Designing a minibinder against a TRAM domain-containing protein

How does a binder grip a surface built largely from small or greasy side chains? This site on a TRAM domain-containing protein offers few charges to pair with, and any backbone groups buried there need hydrogen-bond partners to replace water.

The target sequence: MTPKVGQRVRLAVELAWPGEVTTVAAPGEPGAAVGFLSLAAGVEGTVEEVTVGERESHEVREYVRLSSLLDDFGHQMPPESRNRLAEQVAALEPEWTAFQARRLRATLRVRLDNGFVLRDASEQVFIPA

The 63-residue starting binder: GRIDIEVASAREALRTVRSLAEEYRARKAFLRALPAENGFSRIHLILILEDGEILDIFIRYPQ

The two are predicted to dock like this:
């Protein structure tokens, strides 16, 4: 699904050991942390926040920089220099690929109908309510 | 044994959880969120007491 703030969702599966879950805070108060053993499948809630992507690592930034150099100027480089740059780009490509995969996944903050807030949940455990 | 409690709201349920953990001097407290039933939210509070005994408390409240 494509999650959005305000969307109604329900857990598609039981979520064991979801970590700390904050309660709904009164106006002006921070939420309390409460530990859960499990949240049953079918528990419903409303998406409050969607976080997509991760901050770029040094390796990801370097990949972008070097691949751009190769794309823009590789044809003007001596073959040995071009090949060495291509090897450097290839060495960084696994980290780039992993970043792209993580960037496409959303994590959600969900206010559950039971009054508790589930933080940092993978969108993959929810379906539309 | 099993204890069943009904409270008025999620906020009251959380207050009750904290109060019970303190009153029983629980070493640990865990929660399970159960499926809602007839418009009521349900939670299962599990208290591990100092002597190792386990107390199961079921709390329900309107959504």
């Amino acid at each position: 699904m494509t999650p959005k703030v305000g969307q109604r969702v329900r857990l598609a599966v039981e979520l064991a050991w979801p970590g700390e879950v904050t309660t709904v805070a009164a106006p002006g108060e921070p939420g309390a942390a409460v530990g859960f053993l499990s949240l049953a499948a079918g528990v419903e809630g409303t998406v409050e926040e969607v976080t997509v992507g991760e901050r770029e690592s040094h390796e990801v930034r370097e990949y972008v920089r070097l691949s751009s150099l190769l794309d823009d100027f590789g044809h003007q480089m001596p073959p040995e220099s071009r090949n060495r740059l291509a090897e450097q780009v290839a060495a960084l490509e696994p980290e780039w690929t992993a970043f792209q995969a993580r960037r496409l996944r959303a994590t959600l903050r969900v206010r559950l109908d039971n009054g508790f807030v589930l933080r940092d949940a993978s969108e993959q455990v929810f379906i539309p309510a | 044994g099993r204890i069943d409690i009904e409270v008025a709201s999620a906020r009251e349920a959380l207050r009750t959880v904290r109060s019970l953990a303190e009153e029983y001097r629980a070493r640990k407290a865990f929660l399970r969120a159960l499926p809602a039933e007839n418009g009521f939210s349900r939670i299962h509070l599990i208290l591990i007491l100092e002597d190792g005994e386990i107390l199961d408390i079921f709390i329900r409240y309107p959504q």

Every structure and binding effect here is computed rather than measured.

At the start, binder Ala33, on strand 2, makes backbone hydrogen bonds with target Ser38 and Ala40 and rests against target Leu39. Binder Leu31 covers target Val34 and Phe116, while binder Ser41 and Tyr61 meet target Asn114. Each candidate changes the best binder so far, called the parent.

How does changing Arg32 to Gln affect binding?

Prediction: Negatively, most likely. In the parent, this strand 2 arginine only grazes target Ser38, yet with glutamine the binder cannot be placed reliably. So faint a contact does not explain the loss.

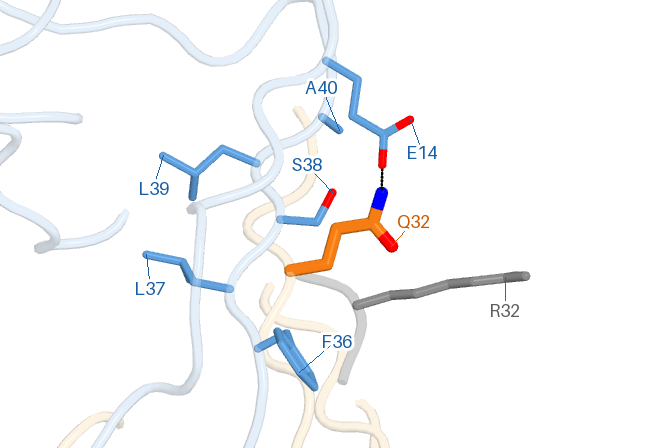
Arg32 to Gln near target Glu14, Phe36 and Ser38, with the old side chain gray, the new one orange and target residues blue. Here and below, any dashes link polar atoms that lie close in one sampled model; a bond that most other predictions lack is treated as absent in the text.

Does binding go down after Ala33 to Thr?

Prediction: Yes, it is expected to drop. Binder Ala33 pairs with the target backbone at Ser38 and Ala40, and the threonine candidate has no dependable docking position. A branched side chain may be hard to fit where two backbones run so close.

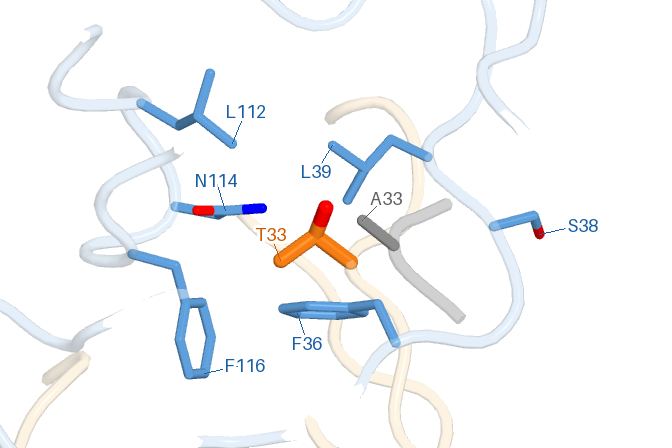
Ala33 to Thr, overlaid on the parent's pose, near target Ser38, Leu39 and Phe116.

Would Pro35 to Gln give a stronger or weaker binder?

Prediction: Weaker. This loop proline rests on target Ala40, and without it the modelled complex is uncertain. Its ring restricts the backbone, which may help shape the loop leaving strand 2.

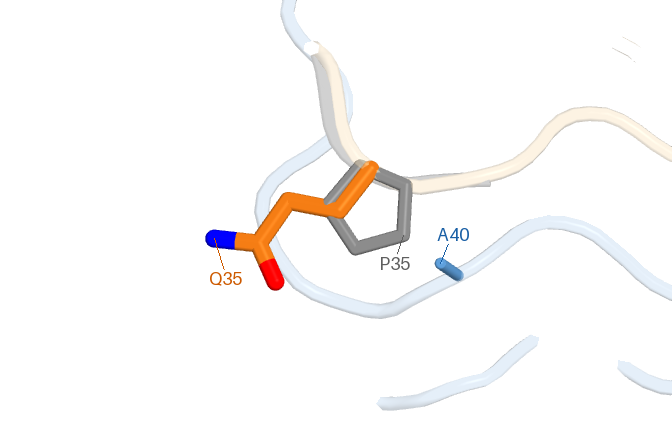
Pro35 to Gln, overlaid on the parent's pose, beside target Ala40.

True or false: Leu14 to Ile with Gln63 to Phe weakens binding?

Prediction: True, computed binding weakens. Leu14, on helix 1, leans on target Thr23, and the terminal Gln63 brushes target Asp113. The candidate finds no clear seat on the target, and either change could be responsible.

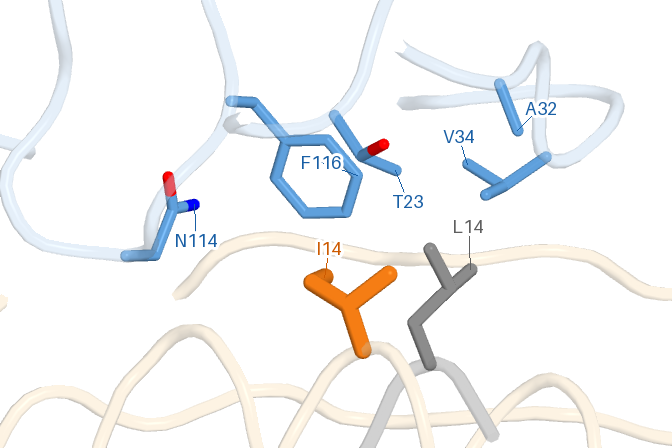
Leu14 to Ile near target Thr23, Val34 and Phe116.

What is the impact of Phe30 to Val together with Arg32 to Gln?

Prediction: Negative, most likely. On the parent's strand 2, Phe30 has no lasting target contact and Arg32 just reaches target Ser38. The candidate's placement is unreliable, as with Gln32 alone, so this says little about valine.

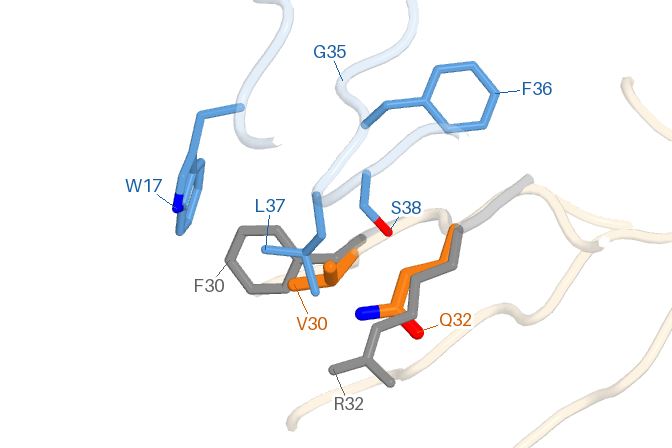
Phe30 to Val and Arg32 to Gln, overlaid on the parent's pose, near target Trp17, Phe36 and Ser38.

After Leu14 to Gln and Leu34 to Phe, does binding fall?

Prediction: Yes, it falls in the model. Binder Leu14 lies against target Thr23, while the binder's loop residue Leu34 skims target Ala40 and Val43. No convincing complex emerges afterward. Added polarity on the helix or added bulk in the loop could be the cause.

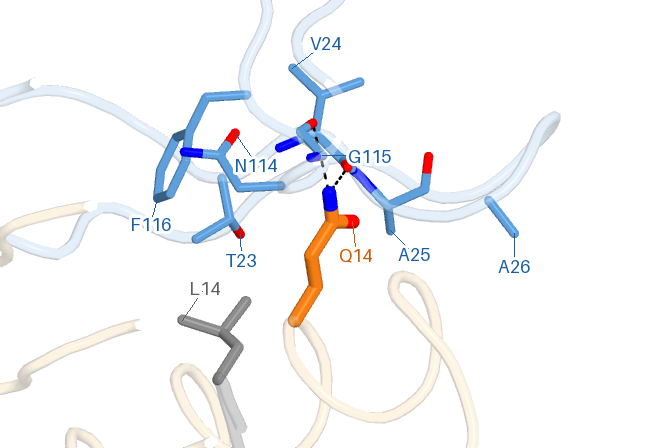
Leu14 to Gln near target Thr23, Val24 and Phe116.

With Arg18 to Phe, is the binder stronger or weaker?

Prediction: Weaker. Arg18, on helix 1, has no consistent target partner in the parent, yet trading its charge for an aromatic ring leaves the docking uncertain. The contacts offer no explanation.

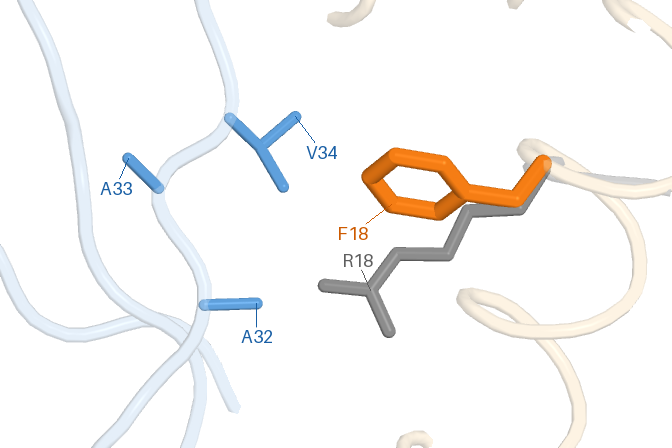
Arg18 to Phe, overlaid on the parent's pose, near target Ala32, Ala33 and Val34.

True or false: Ser41 to Arg plus Tyr61 to Ser makes a weaker binder?

Prediction: True, it is expected to be weaker. Ser41 on strand 3 and Tyr61 on strand 4 both press against target Asn114, and the tyrosine hydrogen-bonds to its backbone. The candidate has no well-defined bound position. Arginine may crowd this spot, or serine may fall short of tyrosine's reach.

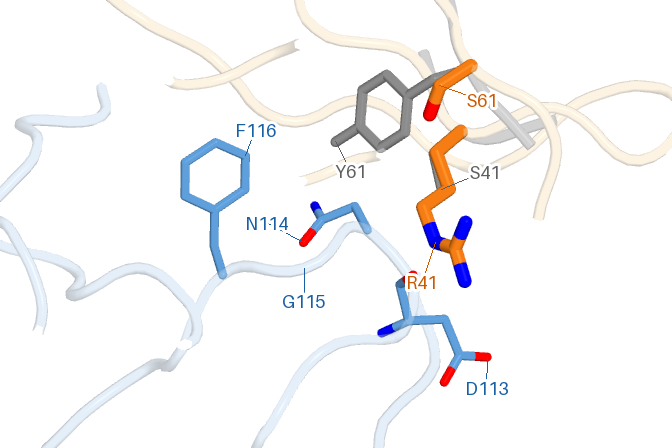
Ser41 to Arg and Tyr61 to Ser, overlaid on the parent's pose, near target Asp113, Asn114 and Phe116.

What effect do Arg32 to Glu and Ala33 to Leu have on binding?

Prediction: A negative one, most likely. One change reverses a charge beside target Ser38, and the other enlarges the residue paired with target Ser38 and Ala40. The complex cannot be modelled with confidence. Both positions have already resisted single changes, so either may contribute, and the starting design remains the parent.

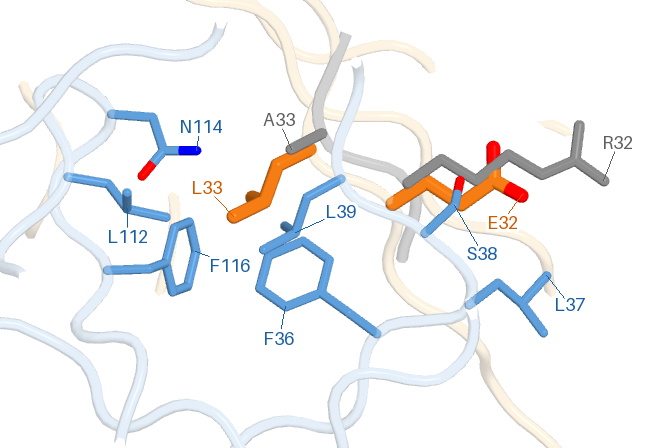
Arg32 to Glu and Ala33 to Leu, overlaid on the parent's pose, near target Ser38, Leu39 and Phe116.

Does Ala21 to Lys bring binding down?

Prediction: No, modelled binding rises greatly. Alanine at this helix 1 position makes no lasting contact, whereas lysine lies along target Val34 and hydrogen-bonds to the backbone of target Ala33 and Val34. Its hydrocarbon stem and amino tip plausibly suit a greasy patch edged with carbonyls.

Binder Val17, Arg18 and Leu31 also gain contacts with target Val34, Ala32 and Gly35, respectively, although binder Pro35 leaves target Ala40. This candidate becomes the parent.

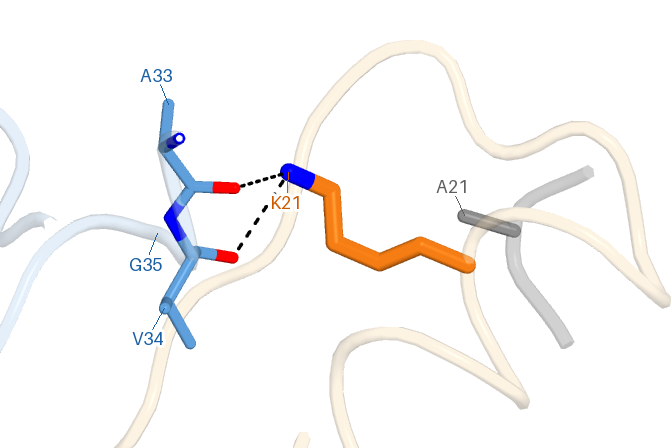
Ala21 to Lys beside target Ala33, Val34 and Gly35.

Would you call the binder stronger or weaker after Ile43 to Leu?

Prediction: Weaker. Isoleucine on strand 3 has no regular target contact, and leucine only grazes target Phe116. Meanwhile binder Lys21 loses its hydrogen bond and packing with target Val34, and binder Leu31 parts from target Gly35. The altered shape may shift how the binder sits.

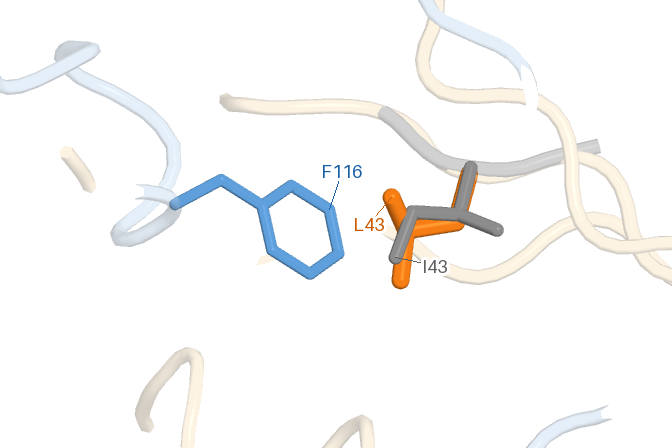
Ile43 to Leu near target Phe116.

True or false: Glu6 to Pro weakens binding?

Prediction: False, computed binding strengthens. Neither residue at this strand 1 position steadily touches the target, though binder Gln63 now settles against target Asp113. The benefit is presumably indirect, perhaps from a stiffer backbone. Pro6 joins Lys21 in the parent.

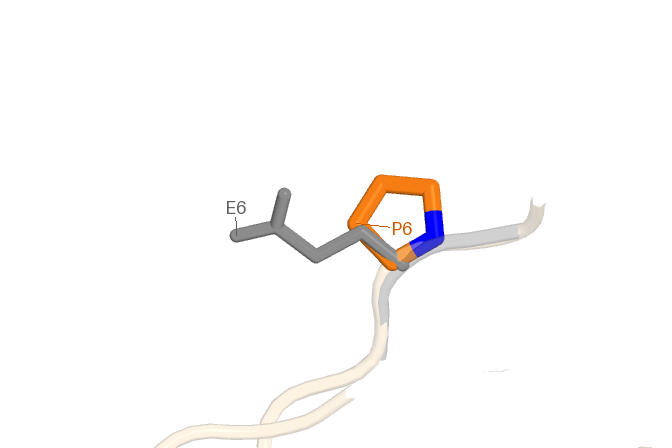
Glu6 to Pro, with no target residue close enough to be drawn.

How would you describe the impact of Leu14 to Trp with Leu31 to Met?

Prediction: Negative, most likely. In this parent, Leu14 only brushes target Val34 and Phe116, while tryptophan sits against the latter. Met31 keeps leucine's backbone bonds to target Phe36 and Ser38 and its packing on target Val34 and Gly35, adding target Leu37. These extra contacts do not explain the decline, and both changes are dropped.

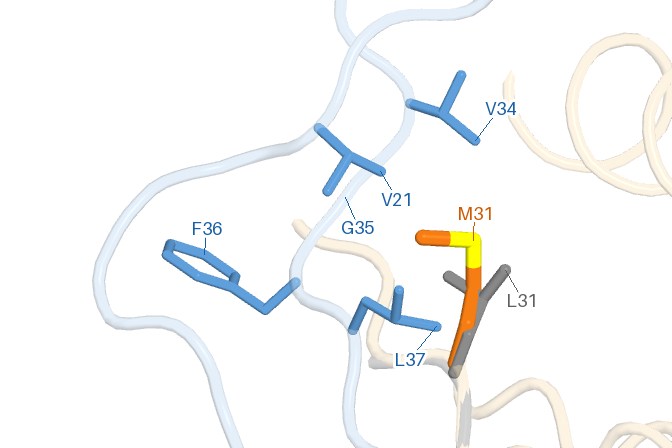
Leu31 to Met near target Val34, Gly35 and Leu37.

Is binding reduced by Arg18 to Gln with Tyr61 to Glu?

Prediction: Yes, it is expected to fall sharply. Binder Arg18 by now lies across target Thr23, Ala32 and Val34, and binder Tyr61 still holds target Asn114. With both replaced, no trustworthy bound arrangement remains. Disturbing two separate footholds may account for the size of the loss, but their shares cannot be separated.

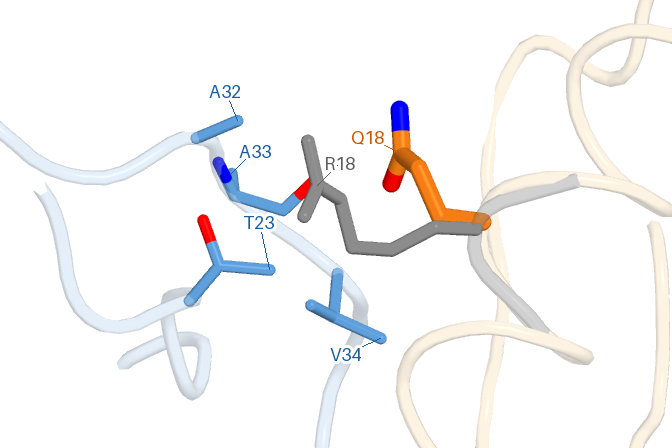
Arg18 to Gln near target Thr23, Ala32 and Val34.

With Pro6 now in the parent, does Ile43 to Leu give a stronger or weaker binder?

Prediction: Weaker. Leucine again skims target Phe116, where isoleucine has no steady contact. Binder Lys21 again loses its hold on target Val34, and so does binder Arg18. The repeat suggests that Ile43 helps position helix 1 indirectly.

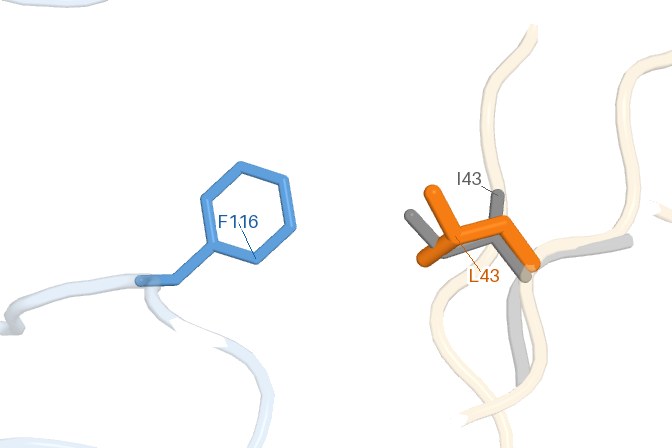
Ile43 to Leu beside target Phe116.

True or false: Ala33 to Val makes a weaker binder?

Prediction: True, modelled binding weakens. Valine keeps alanine's backbone bonds and its contact with target Leu39, and also reaches target Val43, Asn114 and Phe116. Binder Leu14 regains target Thr23, but binder Arg18 loses target Val34 and binder Gln63 loses target Asp113. As with threonine and possibly leucine, extra bulk here may disturb the wider fit.

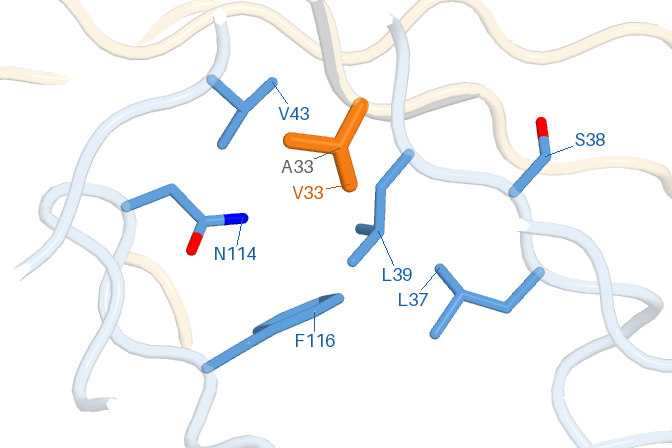
Ala33 to Val near target Leu39, Val43, Asn114 and Phe116.

What is the effect of Arg11 to Ala together with Phe40 to Tyr?

Prediction: Positive, most likely. On helix 1, Arg11 has no stable target contact, while the small, nonpolar alanine tucks against target Val24. Binder position 40, on strand 3, makes no steady contact with either side chain.

Binder Leu14 now rests on target Thr23 and Phe116, and binder Arg18 forms a salt bridge with target Glu29. Binder Lys21 gives up its bond to target Ala33, and binder Leu31 its contact with target Val34. Alanine may let the helix settle closer, but neither change is tested alone. Both are kept.

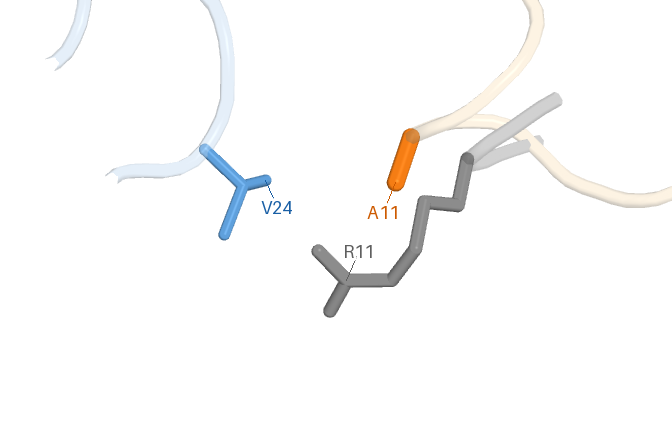
Arg11 to Ala beside target Val24.

The best design combines Glu6 to Pro, Arg11 to Ala, Ala21 to Lys and Phe40 to Tyr. It is predicted to bind far better than the start, with a confidently modelled interface.

Its sequence: GRIDIPVASAAEALRTVRSLKEEYRARKAFLRALPAENGYSRIHLILILEDGEILDIFIRYPQ

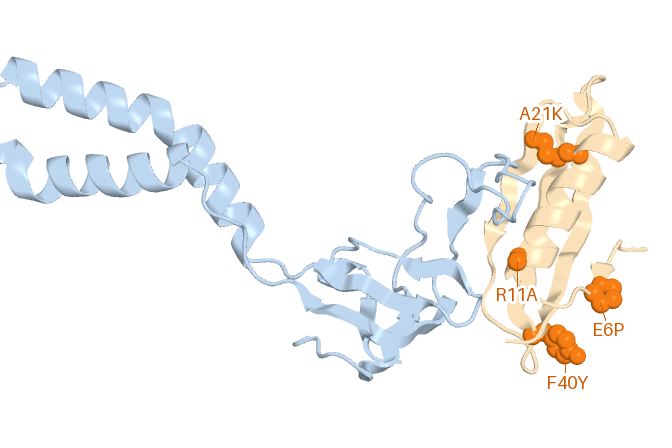
The whole final complex, with the target pale blue, the binder pale orange and side chains that differ from the start as orange spheres.

The predictions favor a binder whose strand 2 pairs with the target backbone, through binder Ala29, Leu31 and Ala33 against target Phe36, Ser38 and Ala40. Binder position 33 does best small, with arginine at 32, which ends up in a salt bridge with target Glu14, and proline at 35. Binder Ser41 and Tyr61, a small polar residue and an aromatic hydrogen-bond donor, hold target Asn114.

On helix 1, the clearest predicted gain is lysine at 21, long enough to pack on target Val34 and bond to its backbone. The favored helix also carries arginine at 18 for target Glu29, leucine at 14 for target Thr23 and Phe116, and alanine at 11 for target Val24, though the last two positions are only changed alongside others. Away from direct contact, the models prefer binder Pro6 and Ile43. They argue against enlarging binder Ala33, replacing binder Arg18 or Arg32, or accepting new local contacts that cost the helix its grip on target Val34.